# Reshaping a nanobody against a GAF domain-containing protein

The target is a GAF domain-containing protein from Microbacteriaceae, possibly just one domain of it. The site combines a largely hydrophobic helical surface with neighboring strands and acidic loops.

Target sequence: MGMTHTIRPSDPRLSRDRVLATDADMHELIELLLERANQRQVWLFVFDDAQRVVGPLMPMDDFPESPDGLVETDDLGLVSVPHVFVDRAGMVCEVLGAASIALVWERRGSEKFTAEDRAWARALAHEATEHGPRLRAQFVLHDTGLRQLTPDDYA

Starting nanobody: EVQLLESGGGLVQPGGSLRLSCAASGRNLSRFDWGWFRQAPGKGREFVATIRASGGRTYYGDSVKGRFTISRDNSKNTAYLQMNSLRAEDTAVYYCAAQPGGFFNPRDEETYIYWGQGTQVTVSS

The two are predicted to dock like this:
């Protein structure tokens, strides 16, 4: 992983064989892997049908502040950035044999959700429901840790 | 099954040129970014170049900027790396790779999900 975060592969809590059956399981693994925010990016985590993390950690750092804009694409036409993201997440799932995903929104700041956090989480949840892989959870990685965004937080 | 196959590697003198090709089979990669990475003996894998699926935007590693040019031909499901002004330090195994087109970091090998087996480039007098 060529990202800014350091991972200790000998920690048994980081085993690729670990079944992440609950949101708490995902929270623990993600926090151990990423720890705390050091830049603005989003992480795609993918899971197989036995709920084990598969493939590499996949960060993306070039996305707009607002999910509302449209982009022209060669394959999807004029669509929103969340739409493209979910489509590409689906392609990753297909390639890796994954069944579901989680998203981690990394940004500097406190544990309090911002309007941007909520807008992005809502947009991604909507697009995933419409045409994406199953979205198990979304999280914000902030200056001191990881906090889960639930549907109530962004509805 | 998707396979990426590199070709065009070989032995070349300093200052020379080579053109690498990477042909994909099993899936049309027009919606993918293509990347080239290299690994010299005893070193980690190094980012060389990426060309985006949309718009054709290109990215290069600092050590190859101005000397290497990445391109793609979607009709042949193929990417290319033109390597000019080759130096001894360009000696490496060169890997092509592909990632879904979009917002993934072009320089991060972890986001590339298809990989070739590599082709050797040796630059020596």
């Amino acid at each position: 992983m060529g990202m800014t975060h350091t991972i200790r592969p000998s920690d048994p809590r980081l085993s690729r064989d670990r079944v992440l059956a609950t949101d708490a399981d995902m929270h623990e693994l993600i926090e151990l892997l990423l720890e705390r925010a050091n830049q603005r990016q989003v992480w795609l985590f993918v899971f197989d049908d036995a709920q084990r993390v598969v493939g590499p950690l996949m960060p993306m750092d070039d996305f707009p502040e607002s999910p509302d804009g449209l982009v022209e694409t060669d394959d999807l036409g004029l669509v929103s950035v969340p739409h493209v993201f979910v489509d590409r997440a689906g392609m990753v799932c297909e390639v890796l044999g994954a069944a579901s995903i989680a998203l981690v929104w990394e940004r500097r700041g406190s544990e309090k959700f911002t309007a941007e956090d909520r807008a992005w989480a809502r947009a991604l949840a909507h697009e995933a429901t419409e045409h994406g892989p199953r979205l198990r959870a979304q999280f914000v990685l902030h200056d001191t840790g990881l906090r889960q965004l639930t549907p109530d937080d962004y509805a | 099954e998707v396979q990426l196959l590199e070709s065009g590697g070989g032995l070349v003198q300093p200052g020379g040129s080579l053109r690498l090709s990477c042909a994909a089979s099993g899936r049309n990669l027009s919606r993918f970014d293509w990347g080239w990475f290299r690994q010299a003996p005893g070193k980690g894998r190094e980012f060389v170049a990426t060309i985006r699926a949309s718009g054709g935007r290109t990215y290069y590693g600092d050590s190859v900027k101005g000397r290497f040019t990445i391109s793609r031909d979607n009709s042949k499901n193929t990417a290319y790396l033109q390597m000019n002004s080759l130096r001894a330090e360009d000696t490496a195994v060169y890997y092509c790779a592909a990632q879904p087109g979009g917002f993934f970091n072009p320089r991060d090998e972890e986001t590339y999900i298809y990989w070739g087996q590599g082709t050797q480039v040796t630059v020596s007098s």

Numbering is sequential along each chain, with no antibody scheme applied. All structures and binding changes here are computed predictions rather than observations. Each variant is built on the running best, initially the starting nanobody, and compared with it.

## D108→E and I113→T

In the binder's CDR3 loop, D108 grazes target M1, G2 and P59, while I113 rests on target V95. Is the prediction a gain, a loss or no change?

A loss, so neither substitution stays. The variant cannot be placed reliably on the target. Polar threonine may suit the valine poorly, but its effect cannot be separated from the glutamate's.

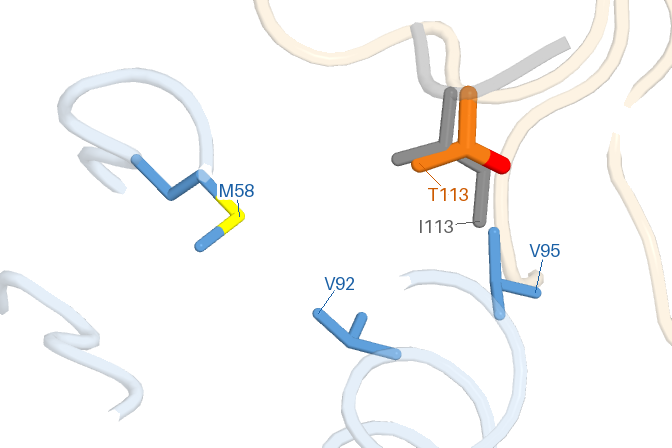
I113→T near target M58, V92 and V95, with the old side chain gray, the new one orange and target residues blue. Dashes in these pictures mark polar contacts in a single prediction; the text follows the consensus of the predictions, so the two can differ.

## F32→I and F104→K

F32 in CDR1 touches target M91, and F104 in CDR3 touches target M58 and V92. Does this variant gain or lose affinity?

It loses predicted affinity and is dropped. No dependable binding pose emerges. Putting a charged lysine among hydrophobic side chains is a plausible cause, though the isoleucine may contribute.

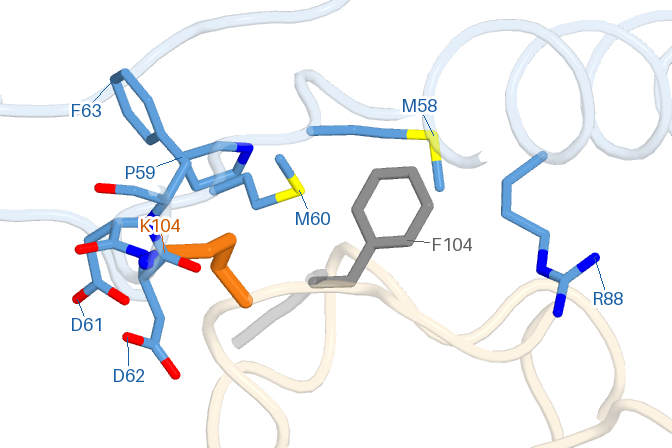
F104→K laid onto the earlier pose, with target M58, M60, F63 and R88.

## R27→T and D108→P

R27 in CDR1 forms a salt bridge with target E94, while D108 skims the target's N-terminus and P59. Would these substitutions strengthen the grip?

No, modelled binding stays roughly where it was, and the running best stands. T27 finds no lasting partner, and P108 only brushes target M1. The salt bridge appears dispensable.

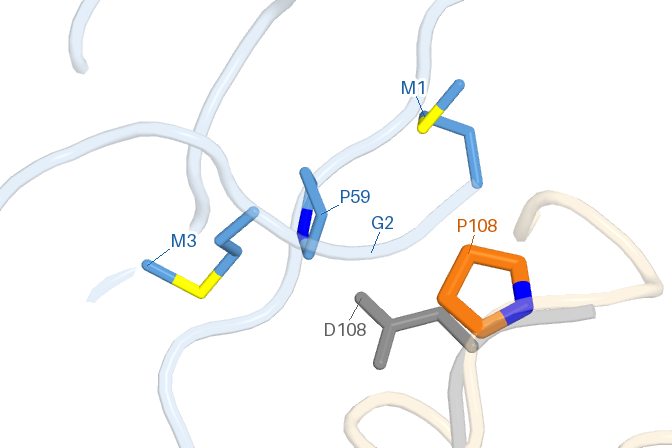
D108→P beside target M1, G2, M3 and P59.

## R31→D

R31 in CDR1 pairs with target D75 and D87 and leans on M91, but lies near the target's positive R88. Does reversing its charge compromise binding?

No, predicted binding is about the same, and arginine stays. D31 touches the similarly charged target D75, while binder P100 and E110 lose their packing. Relief of one repulsion may partly offset these costs, but the contacts do not fully explain the tie.

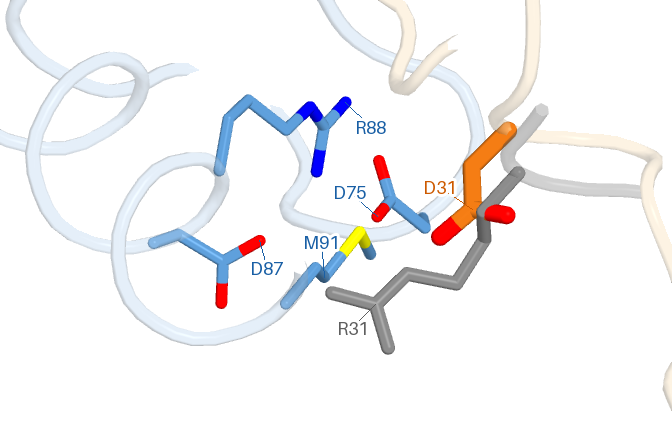
R31→D among target D75, D87, R88 and M91.

## S54→G and P100→L

S54 in CDR2 lightly meets target E72, T73 and D74, and P100 in CDR3 sits against target V92. What is the expected effect?

Binding is expected to diminish sharply, and the pair is discarded. With no reliable pose, the cause is uncertain: leucine may crowd the interface, or adding glycine and removing proline may loosen the loops.

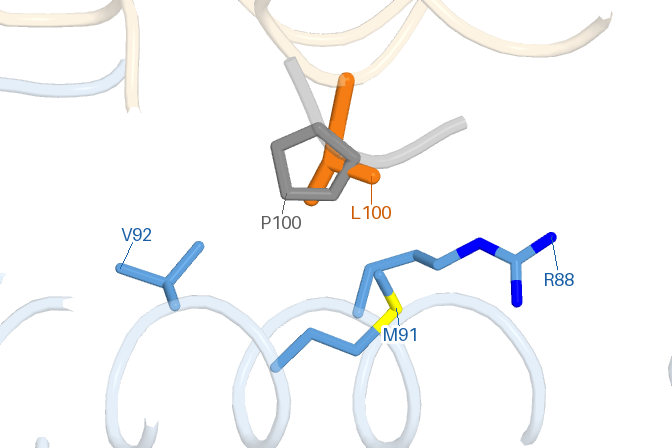
P100→L near target R88, M91 and V92.

## G101→D and F103→W

In CDR3, the G101 backbone hydrogen-bonds to target R88, and F103 lies against target M60, V81 and V84. Do these substitutions improve recognition?

No, predicted recognition is essentially unaffected, and neither is kept. The pose shifts, and D101 forms a salt bridge with target R88. W103 reaches target V42, L44, M60, F85, R88, A89 and L103, hydrogen-bonding to the F85 backbone. The new arrangement seems to trade evenly with the old.

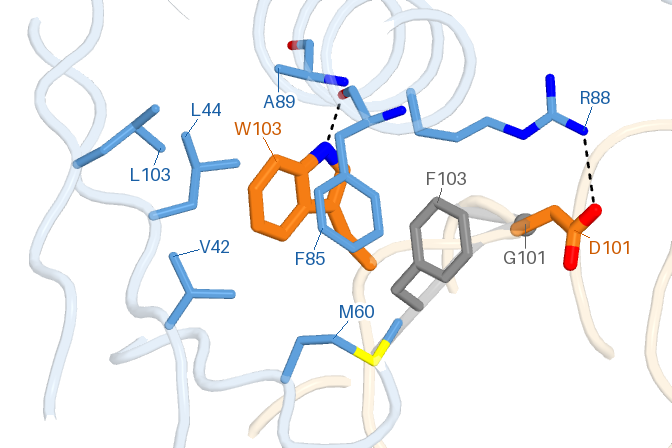
G101→D and F103→W, with the old binder laid onto the new pose, near target L44, M60, F85 and R88.

## E110→Y

E110 in CDR3 rests against target M3. Does tyrosine bring a gain, a loss or no change?

No real change is predicted, so glutamate remains. Y110 only grazes target P56 and L57, while binder I113 picks up target P56. The ring probably buries too little surface to matter.

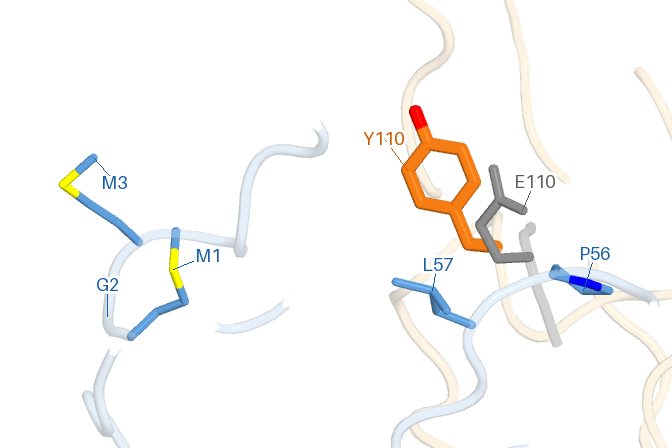
E110→Y with target M3, P56 and L57.

## S30→I

S30 in CDR1 has no consistent contact with the target. Does the isoleucine variant gain or lose affinity?

It gains predicted affinity and becomes the running best. I30 settles against target D74, although binder E110 leaves target M3. The larger side chain likely adds useful packing, since even an aspartate offers some carbon surface.

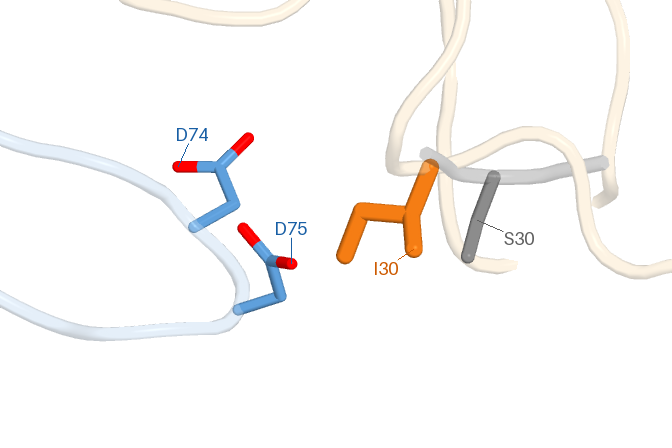
S30→I beside target D74 and D75.

## F103→Y and E110→N

F103 now nestles among target M60, D62, F63, V81 and F85, with backbone hydrogen bonds to D61 and D62. Binder E110 brushes target P56. Would this pair tighten the grip?

Yes, modelled binding strengthens, and both substitutions carry forward. Y103 keeps that packing and the D61 bond while adding target V84, and N110 sits against target P56. Elsewhere, binder R27 engages target E94, G101 bonds to target R88 and F104 reaches target L44, while R52 loses its salt bridge to target D62. CDR3 may seat better overall, but neither substitution can take sole credit.

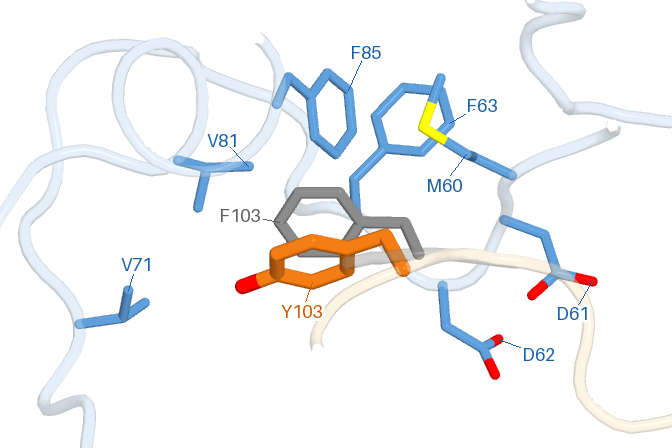
F103→Y among target M60, D61, D62, F63, V81 and F85.

## Y103→W

Y103 lies between the target's M60–F63 stretch and its helical V81, V84 and F85. Does a larger ring compromise binding?

Yes, predicted binding suffers, so tyrosine stays. Tryptophan again shifts the pose, reaching target V42 and L44 and bonding to the F85 backbone. The bond to target D61 disappears, as do binder G101's bond and some F104 packing. Tryptophan's alternative fit apparently falls short of tyrosine's.

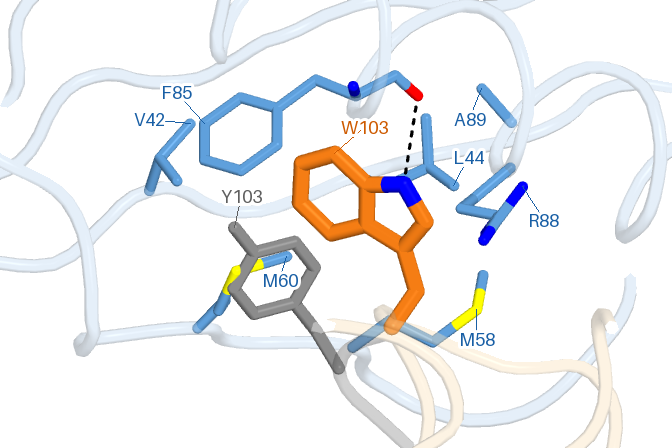
Y103→W, with the old binder laid onto the new pose, near target V42, L44, M60 and F85.

## F104→W and I113→Y

F104 sits among target L44, M58, M60 and V92, and I113 touches target V95. What should enlarging both do?

It is expected to diminish binding greatly, and the running best is unchanged. No trustworthy pose results. Either ring could overfill its space.

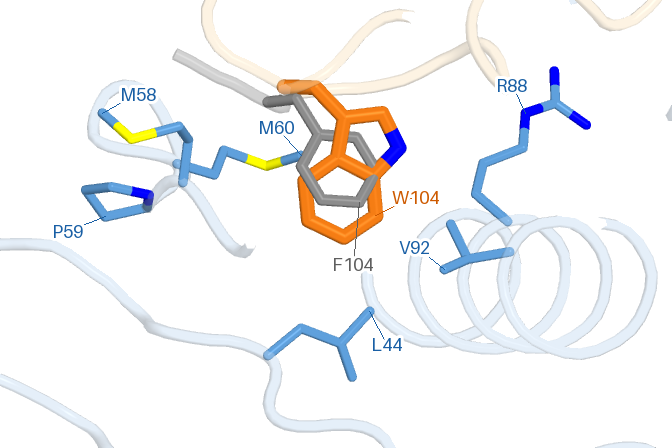
F104→W among target L44, M58, M60 and V92.

## Y112→W

Y112 in CDR3 makes no sustained contact with the target. Does tryptophan improve recognition?

No, computed recognition worsens, and tyrosine is retained. W112 also lacks a steady partner, so contacts offer no explanation. An indirect effect on loop shape is possible.

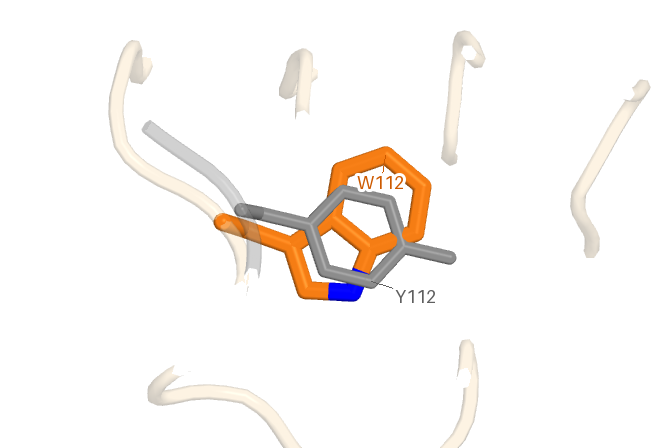
Y112→W, with no target residue close enough to draw.

## D108→N

D108 now lies against target P59. Gain, loss or no change from removing its charge?

No appreciable change is predicted, and aspartate stays. N108 meets the same proline, suggesting that this contact does not need a charge.

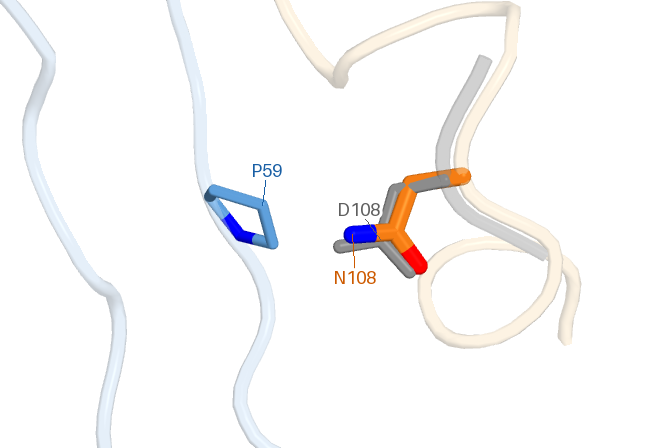
D108→N beside target P59.

## S54→I and P100→A

S54 hydrogen-bonds to the backbone of target D74, while P100 skims target R88, M91 and V92. Does affinity rise or fall?

Predicted affinity rises, making this the running best. I54 exchanges the hydrogen bond for packing against target T73 and V84. Binder A100 and R31 lean on target R88, and I30 renews its contact with target D74. Added hydrophobic contact and a compact residue at 100 may both help, though neither is tested alone.

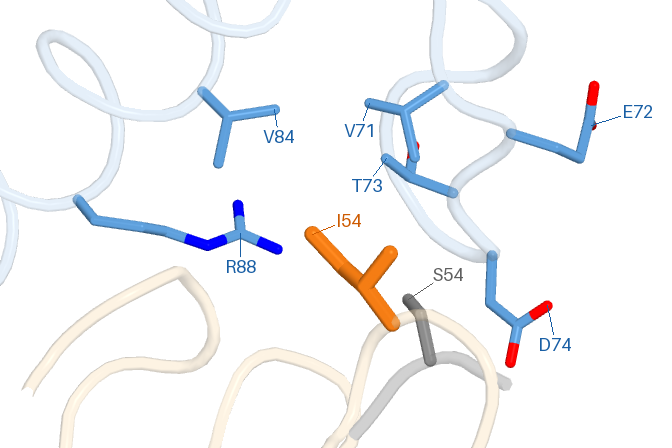
S54→I near target T73, D74, V84 and R88.

## F104→P

F104 fills the patch formed by target L44, M58, M60 and V92. Would proline strengthen the grip?

No, the modelled grip is far weaker, and phenylalanine stays. The variant has no convincing placement. Proline removes the aromatic ring and constrains the backbone, so it probably vacates the patch and may distort CDR3.

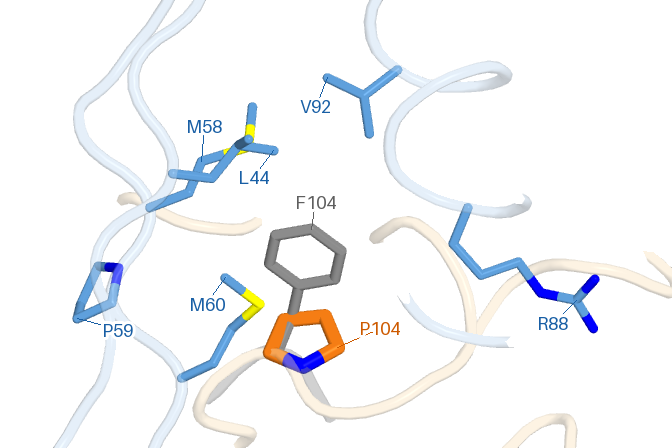
F104→P with target L44, M58, M60 and V92.

## I54→A and Y103→L

I54 touches target T73 and V84. Y103 contacts target D62, F63, V81 and F85 and bonds to the D61 backbone. Does shrinking both compromise binding?

Yes, predicted binding is severely compromised, and both are rejected. A54 merely grazes target E72, T73 and D74, while binder I30 and R31 lose packing against target D74 and R88, respectively. Binder L103 keeps most of tyrosine's partners, swapping target D62 for M60. Thinner packing across the loops is the likely cost.

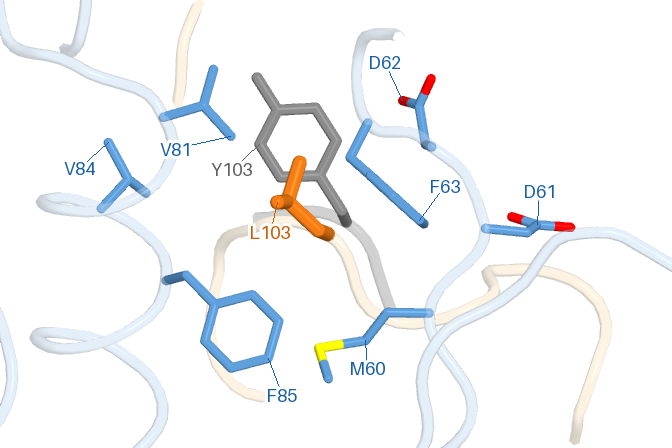
Y103→L among target M60, D61, F63, V81 and F85.

## F32→I and Y103→L

F32 rests on target M91, and Y103 spans target D62, F63, V81 and F85. What is expected from replacing both rings?

Binding is expected to diminish, so both rings remain. I32 hardly reaches target M91, and binder L103 sits as before, while R57 gains a salt bridge to target D62. The milder loss hints that removing I54 hurt the previous variant, but leucine's own effect is unresolved.

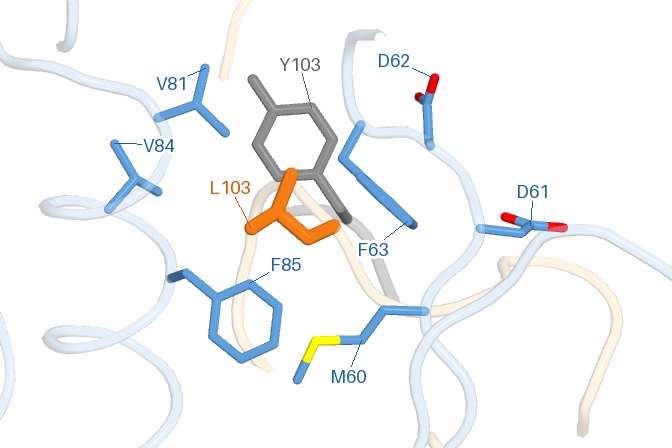
Y103→L with target M60, D62, F63, V84 and F85.

## I113→L

I113 touches target V95. Does moving the side chain's branch point improve recognition?

Yes, predicted recognition improves, and leucine is kept. L113 spreads across target V92, V95 and L96. Its shape probably fits this hydrophobic stretch of helix better without adding bulk.

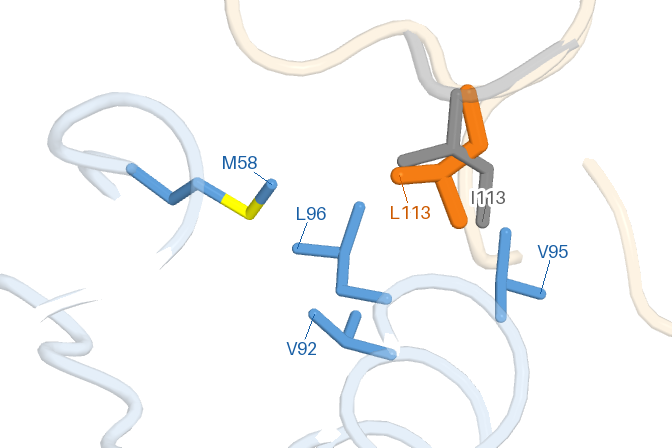
I113→L near target M58, V92, V95 and L96.

## S30→I, S54→I, P100→A, F103→Y, E110→N and I113→L together

The overall best design carries these substitutions. It has a confidently modelled interface and is predicted to bind far better than the starting nanobody.

Final sequence: EVQLLESGGGLVQPGGSLRLSCAASGRNLIRFDWGWFRQAPGKGREFVATIRAIGGRTYYGDSVKGRFTISRDNSKNTAYLQMNSLRAEDTAVYYCAAQAGGYFNPRDENTYLYWGQGTQVTVSS

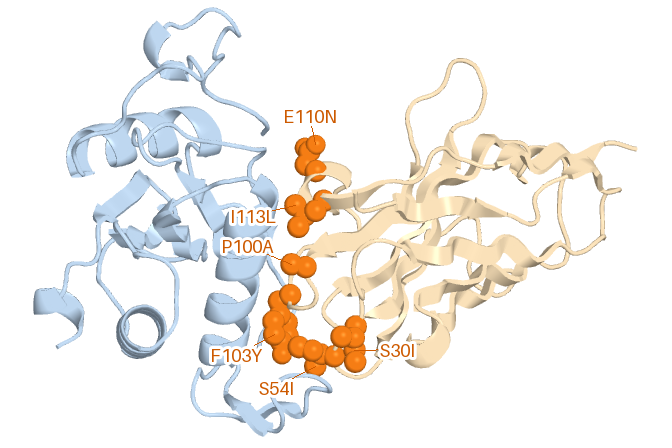
The final complex, with the target pale blue, the binder pale orange and side chains that differ from the start as orange spheres.

## What this target wants

The predictions favor an interface centered on CDR3, with binder Y103 between the target's D61–F63 loop and its helix, and F104 against target L44, M58, M60 and V92. Around that core they favor aliphatic packing: binder I30 on target D74, L113 on target V92, V95 and L96, and I54 on target T73 and V84. The gain with I54 comes alongside A100, and the gain with Y103 alongside N110.

Charge changes at binder positions 27, 31 and 108 can be absorbed with little predicted effect. The predictions argue against replacing F104, since every variant that does so fares worse, and against swapping Y103 or Y112 for tryptophan. With less certainty, because the evidence comes from paired substitutions, they also disfavor isoleucine at 32, very small residues at 54, leucine at 100 or 103, and threonine or tyrosine at 113.